Engineer: The target is a DUF4268 domain-containing protein from Bacteroidia, possibly just one domain of it.

Its sequence is: MYSKEELKQLKKEFWEGFGTYCSHIPALKRRKSKFMLYNTKMKGVEMKFDATREGAFVILEINLHNPKDRLEKYEQFEQYKTIMEKQFPDGLIWDFAYVREAGNEVCRIYTTKTGIDIHRRIQWMEFYEFMATEMLKLEKAFKTVKEAIE

The starting minibinder is: MSAEAREIEELIRRLLRNATTPAERAAAEQYARSWESFKGVVAELAPTDPEAARRYVSYLPSLAEEGRRLQ

Backbone model:
């Protein structure tokens, strides 16, 4: 098993490798920013990756602090579920009440690939392929729904 | 207490009892935290914004479905 310092280095290498992987993707190679993760231009909405020992996750997260405002935003996306899921043949997972490690409740709309483990370097290409492909699909879905809502 | 609320509490007990791997235990604990947070939000809203509380409560079936998916 990895020491604390080795795990920190492994995660650094993982994310650096993802950056390199994305730089060779035709759809991404000329972009100044590979993905619009932090600045979706929609208040309280972020898109993000997670990569764990259980799998890869590609996530649209709604993190508004006020629970009424958060619910309203979630319902806006839910009204356009068919559009959100257009490129996801197995659908997305709609998690109304996810509690982050910090203890705050958020909503998550996401897709995941299980059965791969970030500690296994031989599986990193499976993570990268899934993460890049699915984030491109989720980014497109988000942009379409944003145009419809705003 | 509604039928979905009783179901959710039973699901939590079963998920925690049946978890044999760290991943299964983490998922069960996350579901339990989601339930506690959900109850807290409803309790907070009920006296001050009962319409918002009712909208929140309308998601009980979705929360129960998530618990069933984890089994």
């Amino acid at each position: 098993m990895y020491s604390k310092e080795e795990l920190k280095q492994l995660k650094k290498e993982f994310w650096e490798g993802f950056g390199t992987y994305c730089s060779h993707i035709p759809a991404l190679k000329r972009r100044k920013s590979k993905f619009m993760l932090y600045n979706t231009k929609m208040k309280g909405v972020e898109m993000k990756f997670d990569a764990t020992r259980e799998g890869a996750f590609v996530i649209l997260e709604i993190n508004l602090h006020n629970p009424k405002d958060r619910l309203e935003k979630y319902e806006q996306f839910e009204q356009y579920k068919t559009i959100m899921e257009k490129q996801f043949p197995d659908g997305l997972i709609w998690d109304f009440a996810y509690v982050r490690e910090a203890g705050n409740e958020v909503c998550r709309i996401y897709t995941t690939k299980t059965g791969i483990d970030i500690h296994r370097r031989i599986q990193w290409m499976e993570f990268y392929e899934f993460m890049a492909t699915e984030m491109l699909k989720l980014e497109k879905a988000f942009k379409t729904v944003k145009e419809a809502i705003e | 207490m509604s039928a979905e609320a009783r179901e959710i509490e039973e699901l939590i007990r079963r998920l925690l009892r049946n978890a044999t791997t760290p991943a299964e235990r983490a998922a069960a604990e996350q579901y339990a935290r989601s339930w506690e947070s959900f109850k807290g939000v409803v309790a907070e809203l009920a006296p001050t914004d009962p319409e918002a509380a009712r909208r929140y409560v309308s998601y009980l079936p979705s929360l129960a479905e998530e618990g069933r998916r984890l089994q």

Where do they meet?

Analyst: All structures and outcomes here are predictions, with no measurements behind them. The binder's second and third helices cover a helical stretch of the target, from P67 to E78, and strand and loop residues including I93 to V99 and E105. Target L71, Y74 and F96 offer a hydrophobic surface among charged neighbours.

Engineer: The first step is Q30L. Binder Q30 rests against target Y98 and hydrogen-bonds to the V99 backbone. What happens?

Analyst: Predicted binding is improved, and this becomes the current lead. Leucine only grazes the target, but binder S34 gains a bond to the target's V99 backbone, and binder F38 meets target A97. The benefit may be indirect.

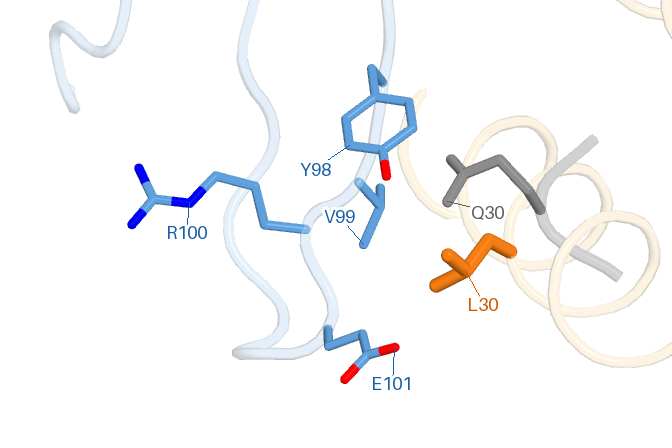
Q30L, with the old side chain gray, the new one orange, and target Y98, V99 and E101 blue. Each close-up shows one of several predicted models, with close polar atoms joined by dashes; some don't hold up in repeat predictions, and the text doesn't count them.

Engineer: Binder R55 touches target L71 and forms a salt bridge with E75. What about R55M?

Analyst: It comes out behind in the prediction. The binder sits differently, with methionine against target T20, so the salt bridge may help position it.

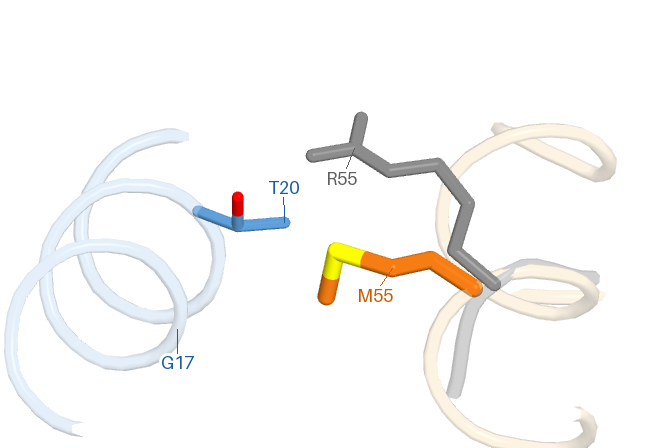
R55M near target G17 and T20, with the old binder laid onto the new pose.

Engineer: Binder Y59 lies against target L71, Y74, E78 and F96, hydrogen-bonding to E78. How does Y59F fare?

Analyst: Predicted binding is sharply reduced, with no reliable placement. Only the hydroxyl is removed, which suggests its hydrogen bond matters greatly.

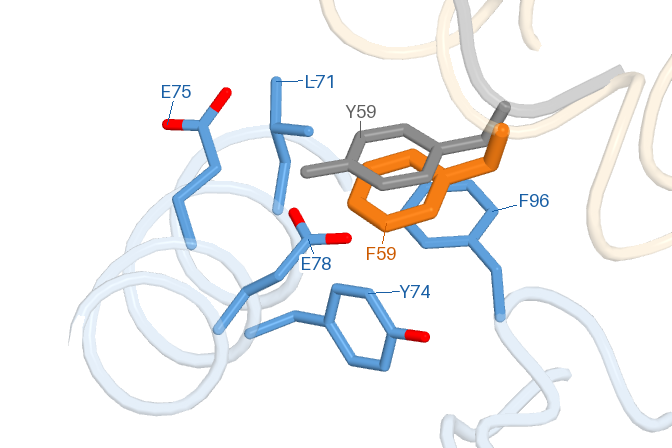
Y59F laid onto the earlier pose, among target L71, Y74, E78 and F96.

Engineer: And R55K, at the arginine bridging to target E75?

Analyst: It falls behind in the prediction. Lysine keeps the bridge but loses target L71, and binder S34 and F38 lose contacts too. Charge alone seems insufficient.

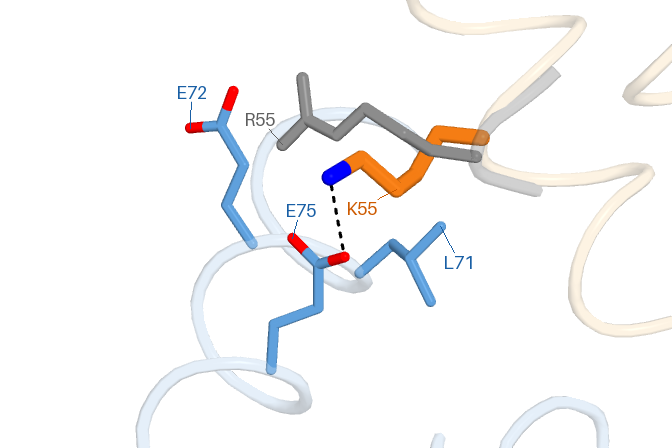
R55K beside target L71, E72 and E75.

Engineer: Binder R33 leans on target V99. What does R33Y do?

Analyst: Predicted binding is greatly reduced, and no dependable pose emerges. A rigid ring may fit poorly here, though the contacts don't explain so large a loss.

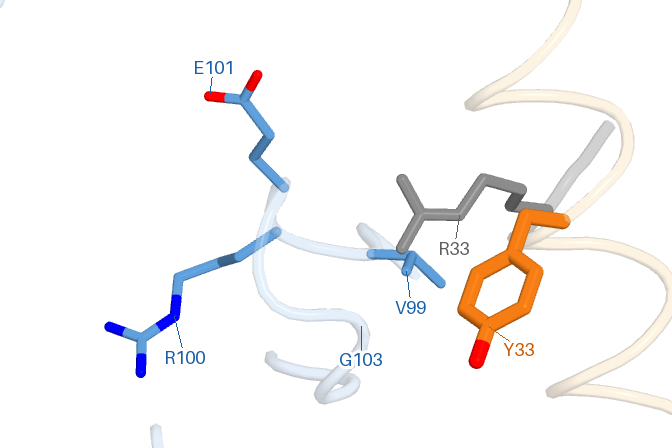
R33Y near target V99, R100 and E101.

Engineer: Next is R69E, where the binder's arginine touches target I93.

Analyst: That comes out far behind in the prediction. Glutamate finds no lasting contact, and binder S62 loses its bond to the target's W94 backbone. Repulsion from target D95 may contribute.

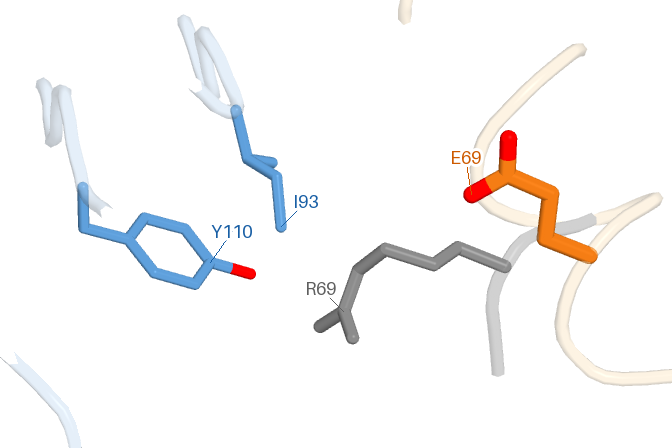
R69E with target I93 and Y110.

Engineer: What about F38I with Y59W? Binder F38 contacts target F96 and A97, while binder Y59 covers the hydrophobic patch and bonds to target E78.

Analyst: Predicted binding is much reduced. Isoleucine keeps only F96, and tryptophan covers the patch but bonds to target E75 instead. The binder shifts, and its S34 loses its bonds to the target backbone. Either change in shape could be responsible.

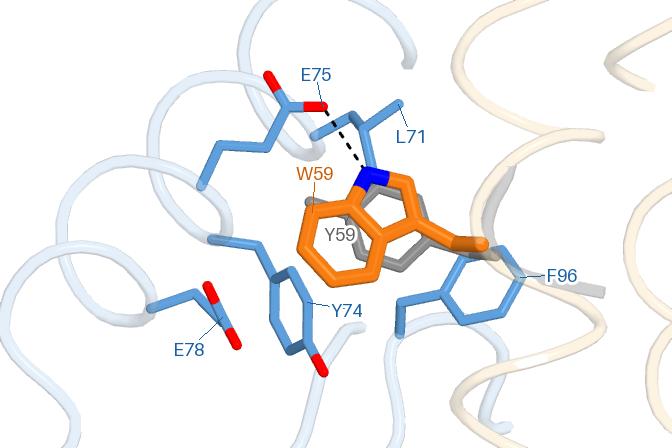
Y59W among target L71, Y74, E75, E78 and F96.

Engineer: The next step pairs S37D with E66Q. Binder S37 hydrogen-bonds to target E105, and binder E66 sits against the like-charged target D95.

Analyst: The pair lands far behind in the prediction, without a convincing pose. Aspartate beside E105 could be repelled, but this step doesn't separate the mutations.

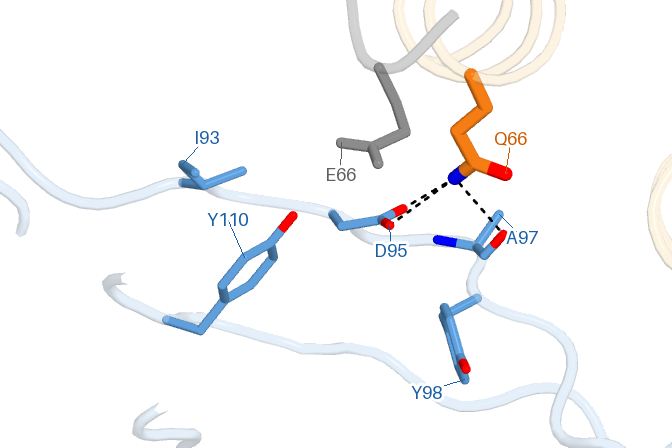
E66Q near target I93, D95 and A97.

Engineer: Binder Y56 hydrogen-bonds to target R70 and E105 and touches F96. How does Y56F do?

Analyst: Predicted binding is steeply reduced, and the binder's placement becomes uncertain. Phenylalanine lacks the hydroxyl for those bonds, which is the likely cause.

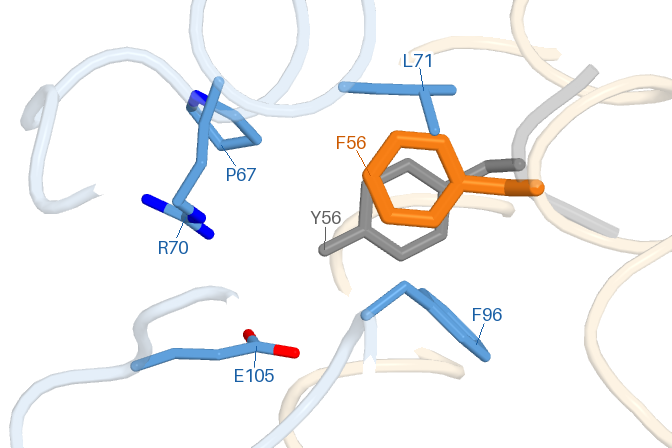
Y56F with target R70, F96 and E105.

Engineer: And E44Q with E66Q? Binder E44 has no stable target contact, and binder E66 still abuts target D95.

Analyst: This comes out ahead in the prediction, so both join Q30L in the current lead. Binder Q66 hydrogen-bonds to D95, while binder Q44 just brushes target P67. Relief of charge repulsion is plausible, though neither mutation can take sole credit.

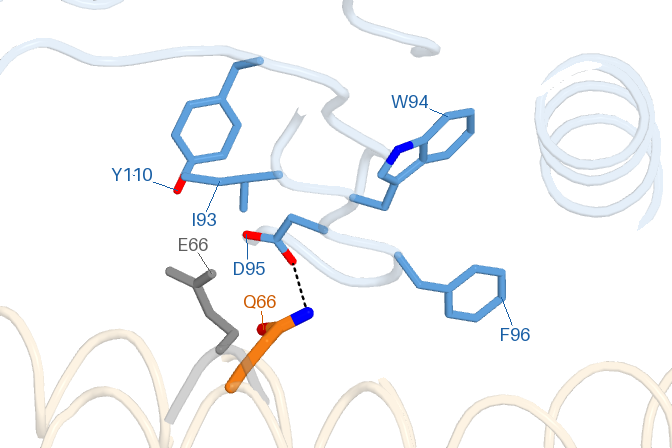
E66Q beside target W94, D95 and F96.

Engineer: What about A23Q with R55V? Binder A23 touches target E54, and binder R55 still holds target L71 and E75.

Analyst: Predicted binding is heavily reduced, with no trustworthy pose. Valine cannot form the salt bridge and glutamine might crowd E54, but their shares are unknown.

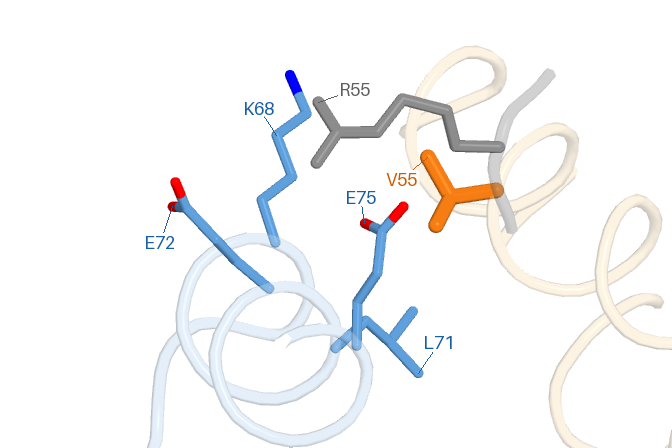
R55V near target K68, L71 and E75.

Engineer: Now Y56F with Q66N. Binder Y56 bonds to target R70 and E105, and binder Q66 to target D95.

Analyst: It trails the current lead in the prediction. Phenylalanine nestles against target P67, L71 and F96 without the tyrosine's bonds, and asparagine bonds to the target's W94 backbone instead of D95. A pose survives without the hydroxyl here, though either mutation may carry a cost.

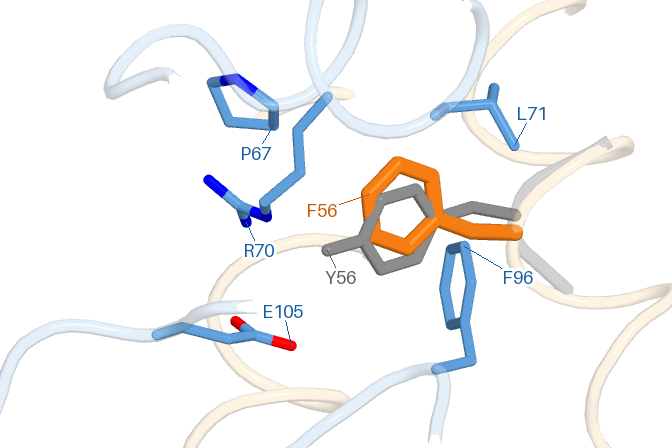
Y56F among target P67, R70, L71, F96 and E105.

Engineer: In the current lead, binder L30 rests on target Y98. What does L30F do?

Analyst: It finishes far behind in the prediction. Phenylalanine makes no persistent target contact, perhaps because the ring cannot settle where leucine fits.

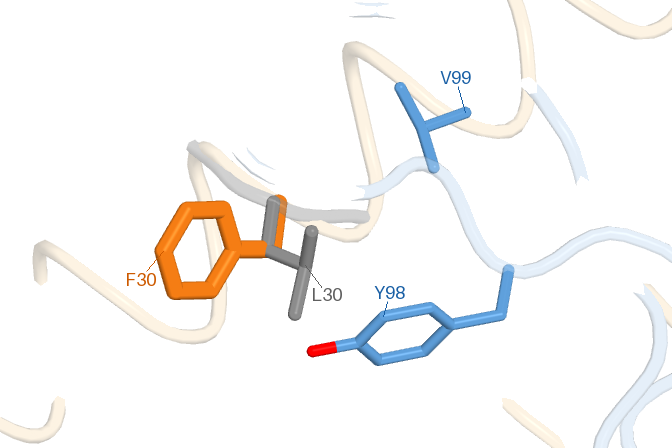
L30F beside target Y98 and V99.

Engineer: Binder S34 hydrogen-bonds to the target's A97 backbone. And S34N?

Analyst: Predicted binding is improved, and the current lead takes on S34N. Asparagine lies against target A97 and Y98 and bonds to the V99 backbone. Binder S62 and Q66 gain bonds to the target backbone at W94 and A97, though Q66 gives up its bond to D95. The longer side chain may seat the binder better along this stretch.

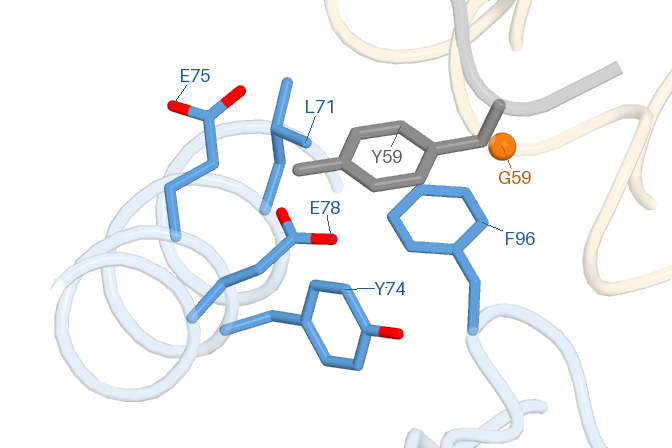
Y59G among target L71, Y74, E78 and F96.

Engineer: One step comes just before S34N, on the design that still has binder S34: R33A with Y59G. There binder R33 only skims target V99, while binder Y59 covers the hydrophobic patch and bonds to target E78. How does it compare with that design?

Analyst: Predicted binding is far lower, with no well-defined pose, so neither mutation is kept. Glycine removes both ring and hydroxyl and may weaken the helix, though R33A could contribute too. Of these two steps, only S34N carries forward.

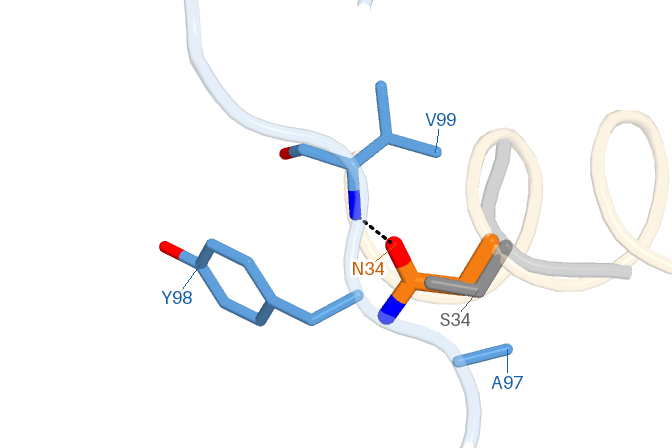
S34N beside target A97, Y98 and V99.

Engineer: On the current lead with N34, what about L45M with Y59S? Binder L45 has no regular target contact, and binder Y59 keeps those same partners.

Analyst: The pair comes out far behind in the prediction and cannot be placed reliably. Serine is probably too short to cover the patch or reach target E78, though the effect of L45M isn't isolated.

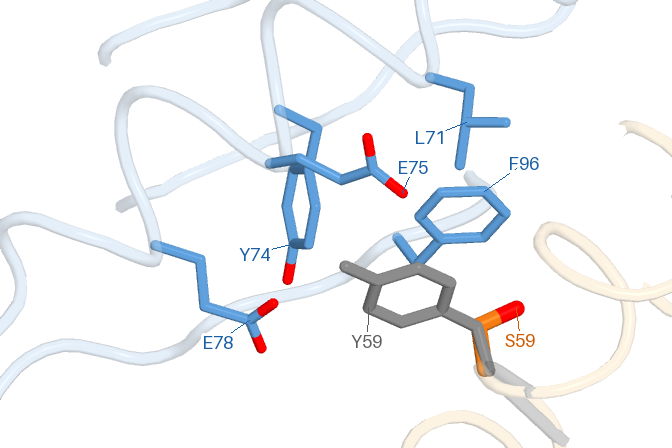
Y59S laid onto the earlier pose, among target L71, Y74, E78 and F96.

Engineer: Which design is best overall?

Analyst: The one carrying Q30L, S34N, E44Q and E66Q. It is far ahead of the start in the prediction, with a confidently modelled interface.

Its sequence is: MSAEAREIEELIRRLLRNATTPAERAAAELYARNWESFKGVVAQLAPTDPEAARRYVSYLPSLAEQGRRLQ

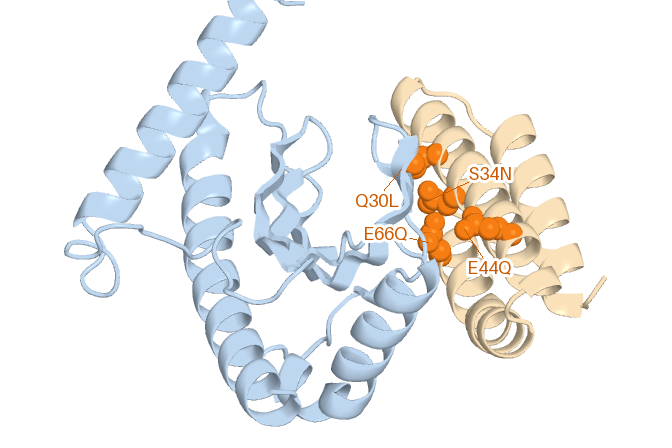
The final complex, with the target pale blue, the binder pale orange and side chains that differ from the start as orange spheres.

Engineer: So what does this target want from a binder?

Analyst: The predictions favor tyrosines at binder positions 56 and 59, with rings on the hydrophobic patch and hydroxyls bonding to target R70, E105 and E78. They favor arginine at 55, reaching both target L71 and E75, and leucine at 30 with asparagine at 34 along target A97 to V99. Glutamines at 44 and 66 are favored as a pair, while binder R33, S37, F38 and R69 are best retained.

They disfavor phenylalanine at 30, tyrosine at 33, losing either key hydroxyl, and negative charge at 69 or, less certainly, 37.